Antibody variants against ribosomal protein uS9

The target is small ribosomal subunit protein uS9: MANTQYAGTGRRKVSVARVRLTPGSGKITINNRSFEEYIPAANLRAVVIQPFAVTSTDGTYDVNVNVVGGGFAGQAGATRHGIARALLQVDPDFRPALKSAGLLTRDSRMVERKKPGLKKARRASQFSKR

The starting antibody Fv, numbered sequentially along each chain, is: VH: QITLKESGPTLVKPTQTLTLTCTFSGFSLDTDGVQLSWIRQPPGKALEWLASILLDDPLLNNPSLKSRLTVTKDTSKNQVVLTMTNMDPVDTATYYCARNGALEPGILAFDIWGQGTLVTVSS VL: DIQMTQSPSSLSTSVGDRVTITCRASQDIKNVLAWYQQKPGKAPKLLIYAASKLQSGVASRFSGSGSGTDFTFTISSLQPEDVATYFCQQSYMFPLTFGQGTKLEIK

All structures and effects on binding described here are computed predictions, not laboratory measurements.

We begin with heavy D32I + light Y92I. Heavy Asp32 rests against target Gly71 and hydrogen bonds to the Gly74 backbone, while light Tyr92 lies on target Pro40 and bonds to Arg45 through its own backbone. Computed binding goes down, so we keep the start. The variant cannot be placed reliably on the target, leaving the cause unclear.

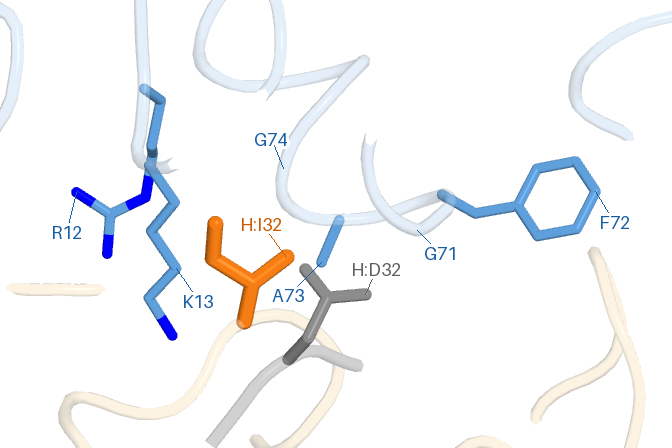
Heavy D32I is overlaid on the earlier pose, with the old side chain gray, the new one orange, and target residues including Gly71 and Gly74 blue. The close-ups each come from a single predicted structure, whose polar contacts are dashed; the text goes by what most predictions agree on, which may be fewer bonds.

Next comes heavy L55A + light S91E. Heavy Leu55 leans on target Arg12, and light Ser91 shares a backbone hydrogen bond with target Ala42. This design ranks higher and becomes the running best. Glu91 keeps that bond and adds one to target Asn43, while the Ala55 backbone bonds to target Arg109. Heavy Leu60, heavy Leu108 and light Tyr92 gain contacts with target Ala46, Leu44 and Glu36, respectively. Glutamate's longer polar reach may help, though the two mutations cannot be separated.

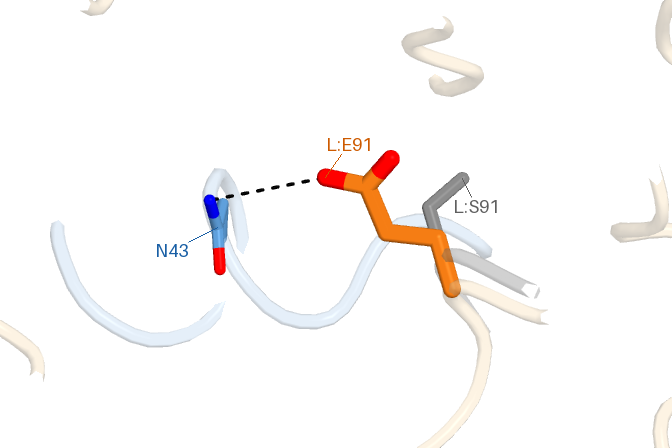
Light S91E is shown beside target Asn43.

Now take light E91I + M93D. Glu91 bonds to target Ala42 and Asn43, whereas Met93 only grazes Ala42. The pair is predicted to be strongly deleterious and is dropped. Ile91 retains just the backbone bond, and Asp93 brushes target Ala42 and Arg45. Heavy Ser52 also loses its bond to target Asn43, and heavy Asp30 its contact with target Arg109. Depriving Asn43 of polar partners is a plausible cost.

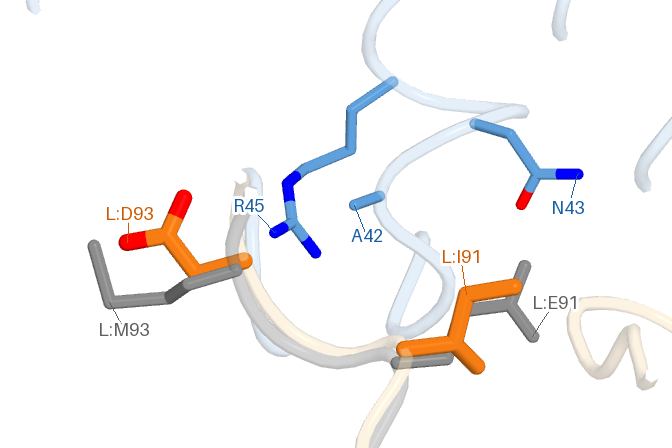
Light E91I + M93D appears with target Ala42, Asn43 and Arg45.

In the second heavy-chain binding loop, we try A55L + P58L. The Ala55 backbone bonds to target Arg109, and Pro58 sits against target Gln50. Computed binding goes up, and both mutations carry forward. The restored Leu55 meets target Arg12 and Val47, and Leu58 spans target Ala46, Val47 and Gln50. Heavy Leu54 gains contact with target Asn43 as heavy Leu60 loses it. The leucines probably cover the nonpolar face of this target helix more fully.

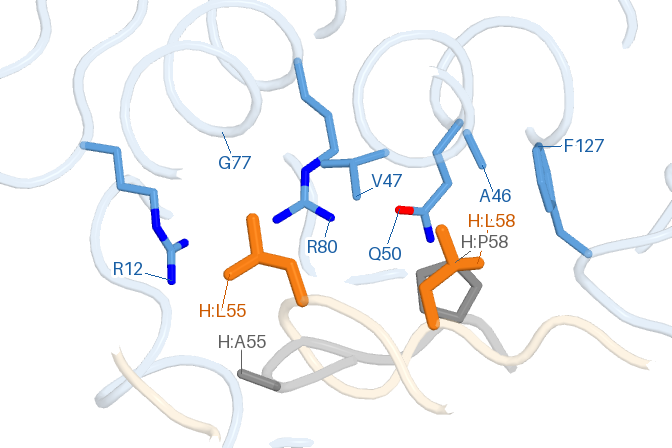
Heavy A55L + P58L is shown near target Arg12, Ala46, Val47 and Gln50, with the old binder overlaid on the new pose.

Consider heavy L108M + light M93V. Heavy Leu108 nestles against target Ala41 and Leu44, while light Met93 skims target Ala42. The combination is predicted to be neutral, and the running best stands. Both replacements reproduce the old contacts, which suggests that a flexible methionine can fill the space leucine occupies.

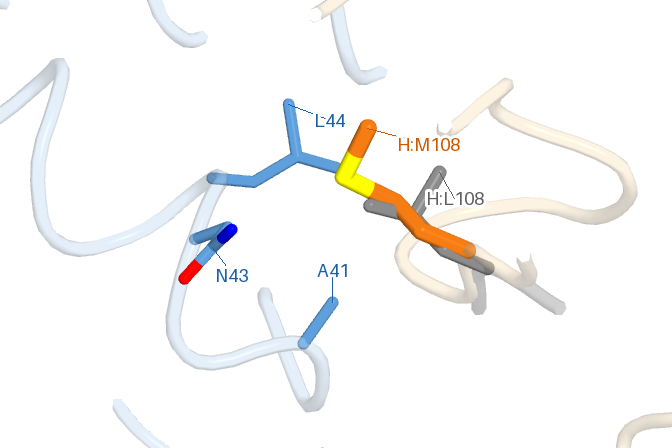
Heavy L108M is drawn with target Ala41, Asn43 and Leu44.

Light M93D + F94L changes neighbors in the third light-chain loop, each in only faint contact with target Ala42. This design is expected to be a stronger binder and becomes the running best. The antibody shifts, Leu94 settles against Ala42, and heavy Leu58 leaves target Ala46. Asp93 stays at the fringe of target Ala42 and Arg45. Leucine may fit the small alanine better than a rigid ring does. Since M93D is tolerated here, E91I looks the likelier cause of the earlier drop.

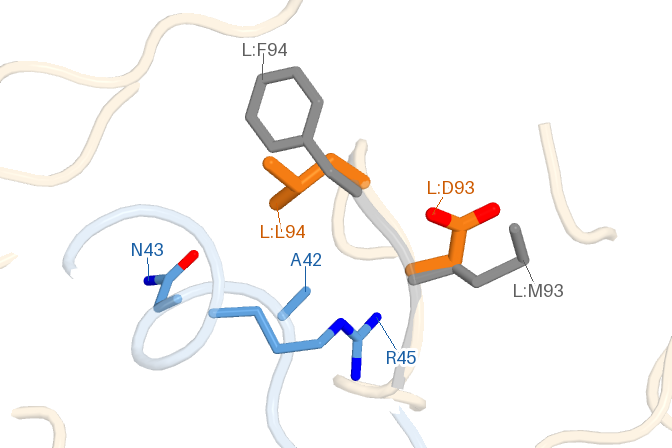
Light M93D + F94L appears near target Ala42, Asn43 and Arg45, with the old binder overlaid on the new pose.

We stay in that loop for light E91S + L94T. In the current pose, Glu91 makes just its backbone bond to target Ala42, the residue Leu94 presses against. The design ranks lower and is set aside. The pose moves, and Ser91 keeps the bond, but Thr94 only brushes target Ala42 and Asn43. Threonine may be too short and polar to replace leucine, and losing glutamate may also matter.

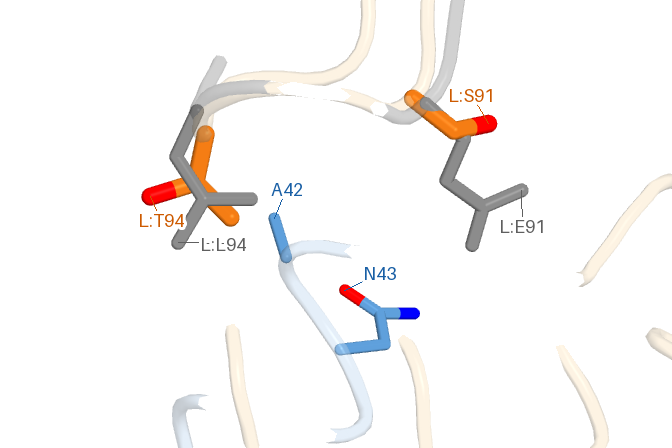
Light E91S + L94T is shown with target Ala42 and Asn43.

What about heavy L55A + light Y92H? Heavy Leu55 contacts target Arg12 and Val47, and light Tyr92 lies against target Glu36 while its backbone bonds to Arg45. These mutations are predicted to destabilize the complex, so neither is kept. In a shifted pose, Ala55 scarcely reaches Arg12, His92 keeps only the backbone bond, and heavy Leu54 parts from target Asn43. Both smaller side chains seem to sacrifice packing, although L55A was earlier part of a favorable pair.

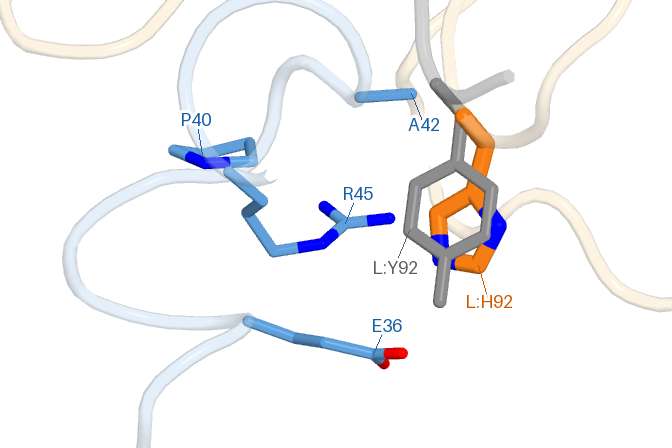
Light Y92H is drawn among target Glu36, Pro40, Ala42 and Arg45.

The next design is heavy D57W + G106V. Asp57 has no consistent target partner, and Gly106 forms a backbone hydrogen bond with target Ala41. Computed binding goes down, and the running best stays. Trp57 grazes target Arg109, while Val106 keeps the bond and adds contacts with target Pro40 and Phe72. However, the antibody moves and heavy Leu108 loses target Leu44, so the added bulk may disturb the existing fit.

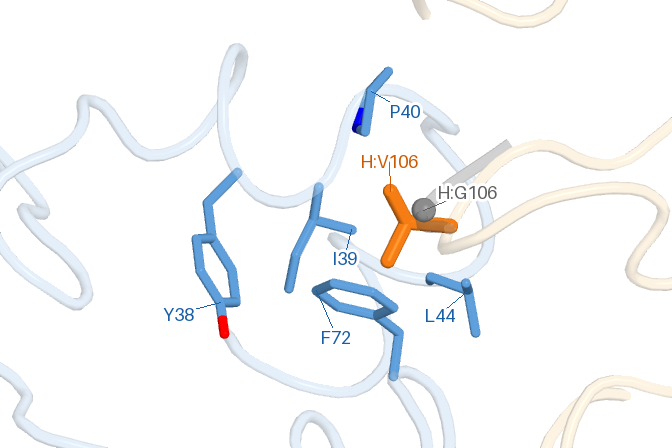
Heavy G106V appears with target residues including Pro40, Leu44 and Phe72.

Now we turn to heavy N100F + light V32K. Heavy Asn100 lightly touches target Asn43, and light Val32 sits on target Pro40. This design ranks far lower and is discarded. No dependable pose emerges, so we can only speculate that a charge beside the nonpolar proline, or a large ring near Asn43, fits poorly.

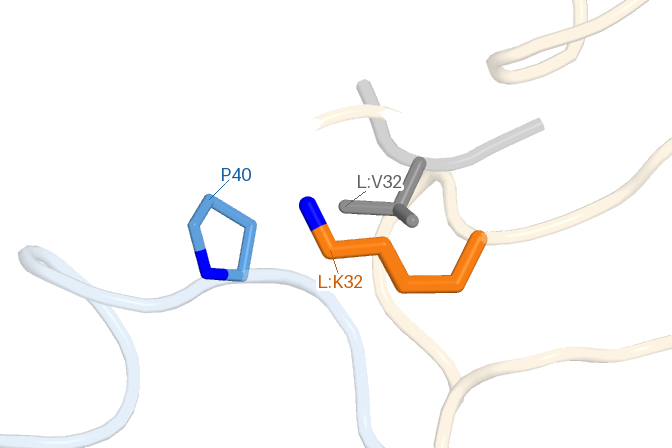
Light V32K is shown next to target Pro40.

Light E91W + L94N replaces two partners of target Ala42: Glu91, bonded through its backbone, and Leu94, resting against it. We get what is expected to be a much weaker binder, and leave it behind. Trp91 preserves the bond, but Asn94 makes only glancing contact with target Ala42 and Asn43. Heavy Leu58 regains target Ala46, yet heavy Ser52, Leu54 and Leu108 lose their contacts with target Asn43, Val47 and Leu44, respectively. A bulky ring combined with a lost leucine apparently unsettles the heavy chain too.

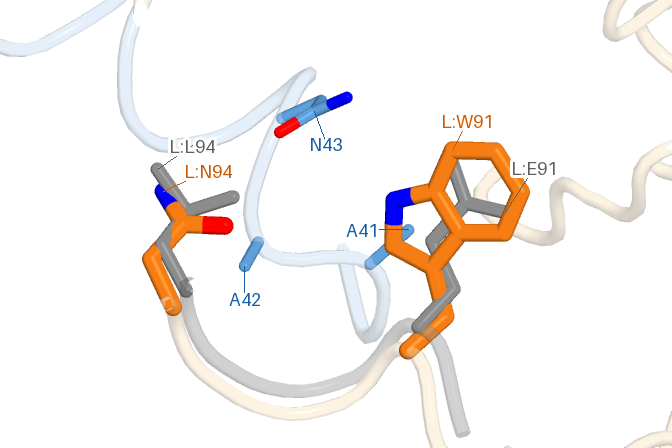
Light E91W + L94N is drawn with target Ala41, Ala42 and Asn43.

Take heavy L108F + light Y92V. Heavy Leu108 contacts target Ala41 and Leu44, while light Tyr92 meets target Glu36 and, through its backbone, Arg45. Computed binding goes down sharply, and the running best holds. The pose shifts, with Phe108 keeping both partners and Val92 keeping the bond but losing Glu36. As with histidine, the missing tyrosine contact is a likely cost, though phenylalanine's bulk could contribute.

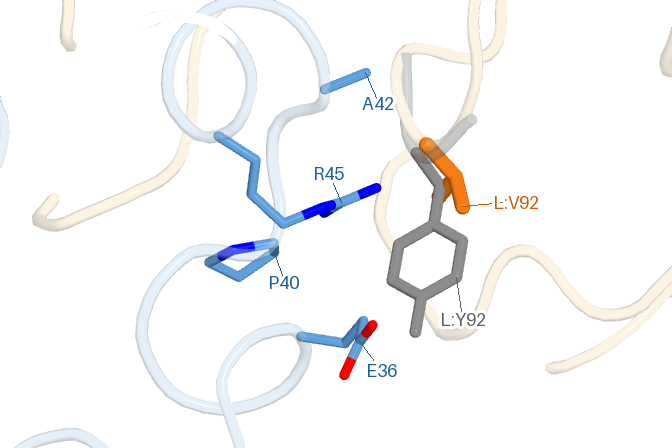
Light Y92V appears among target Glu36, Pro40, Ala42 and Arg45.

In heavy P105Y + light D93M, the outgoing proline lies against target Phe72, and the aspartate skims target Ala42 and Arg45. The design ranks about the same and is not adopted. Tyr105 only brushes Phe72, and Met93 is as peripheral as the aspartate. Unless opposing effects cancel, both positions seem fairly tolerant.

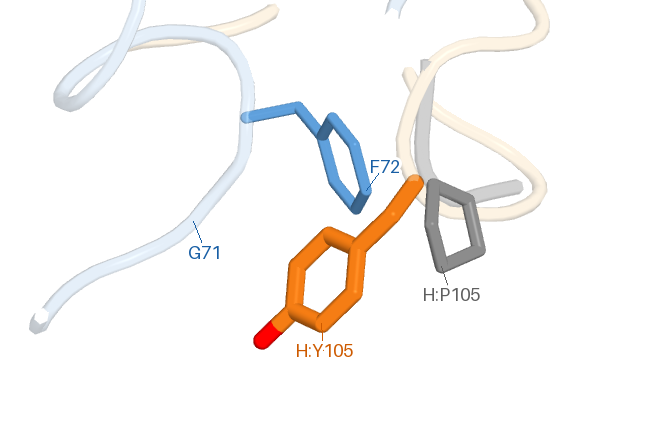
Heavy P105Y is shown with target Gly71 and Phe72.

Next is heavy S52G + light E91S. Heavy Ser52 hydrogen bonds to target Asn43, and light Glu91 has its backbone bond to target Ala42. The pair is predicted to be deleterious, so we keep neither. Ser91 maintains its bond, but Gly52 has no lasting contact, the pose changes, and heavy Leu108 loses target Leu44. Removing the hydroxyl that serves Asn43 is a reasonable explanation, although E91S has now appeared in two unfavorable pairs.

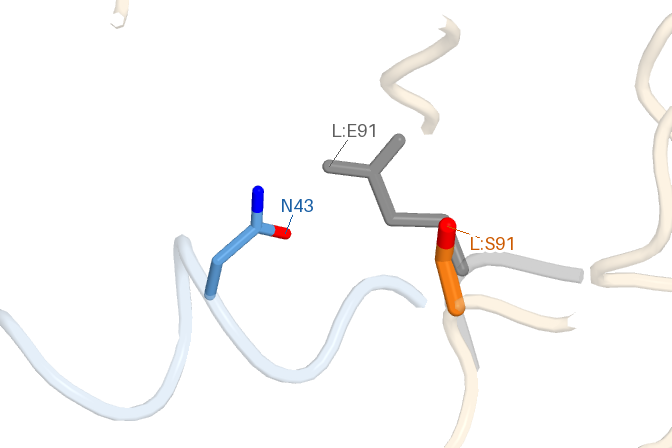
Light E91S is drawn beside target Asn43.

Then consider heavy G33Y + light E91L. Heavy Gly33 just reaches target Ala73, and light Glu91 again starts with its backbone bond to target Ala42. The mutations are predicted to destabilize the complex greatly and are not kept. The pose shifts, yet both new residues make the same contacts as the old, so the contacts do not explain the drop.

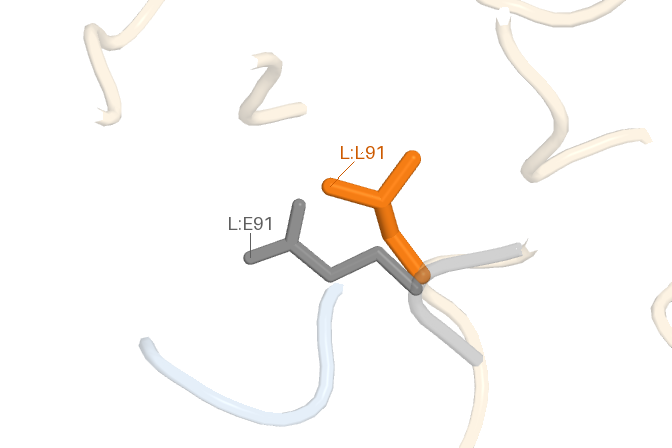
Light E91L is shown with the old binder overlaid on the new pose and no target residue near enough to draw.

The overall best design carries heavy P58L and light S91E + M93D + F94L, with heavy Leu55 as it began. It ranks far higher than the start in predicted binding, and its interface is modelled with moderate confidence.

Its sequence is: VH: QITLKESGPTLVKPTQTLTLTCTFSGFSLDTDGVQLSWIRQPPGKALEWLASILLDDLLLNNPSLKSRLTVTKDTSKNQVVLTMTNMDPVDTATYYCARNGALEPGILAFDIWGQGTLVTVSS VL: DIQMTQSPSSLSTSVGDRVTITCRASQDIKNVLAWYQQKPGKAPKLLIYAASKLQSGVASRFSGSGSGTDFTFTISSLQPEDVATYFCQQEYDLPLTFGQGTKLEIK

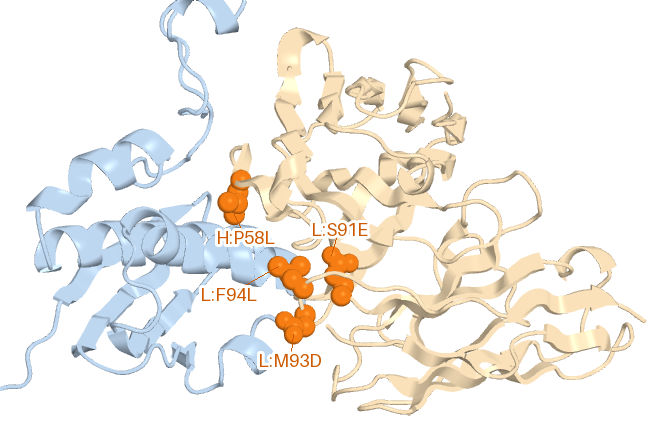
The whole final complex shows the target in pale blue, the binder in pale orange, and side chains that differ from the start as orange spheres.

So what does this target want? The predictions favor medium-sized nonpolar side chains along target Pro40, Ala41 and the following helix. Light Val32 and heavy Ile107 cover Pro40, light Leu94 meets Ala42, and heavy Leu108 sits on Ala41 and Leu44, where methionine also seems acceptable. Heavy leucines 54, 55, 58 and 60 line the target helix from Asn43 to Gln50.

They also favor polar partners around that patch. Heavy Gln35 and Ser52 hydrogen bond to target Asn43, heavy Asp32 forms salt bridges with target Arg12 and Lys13, and heavy Asp56 does so with target Arg12 and Arg80. The backbones of heavy Gly106, light Glu91 and light Tyr92 bond to target Ala41, Ala42 and Arg45, respectively, and the tyrosine also reaches target Glu36. Every design replacing light Glu91 ranks lower, though its final contacts do not reveal why.

Because the mutations come in pairs, these preferences remain inferences. Light 93 and perhaps heavy 105 appear open to change. Elsewhere, the predictions argue against shrinking light Tyr92, making light Leu94 polar, putting a hydrophobic residue at light 91, removing the heavy Ser52 hydroxyl, or adding bulk or charge beside target Pro40.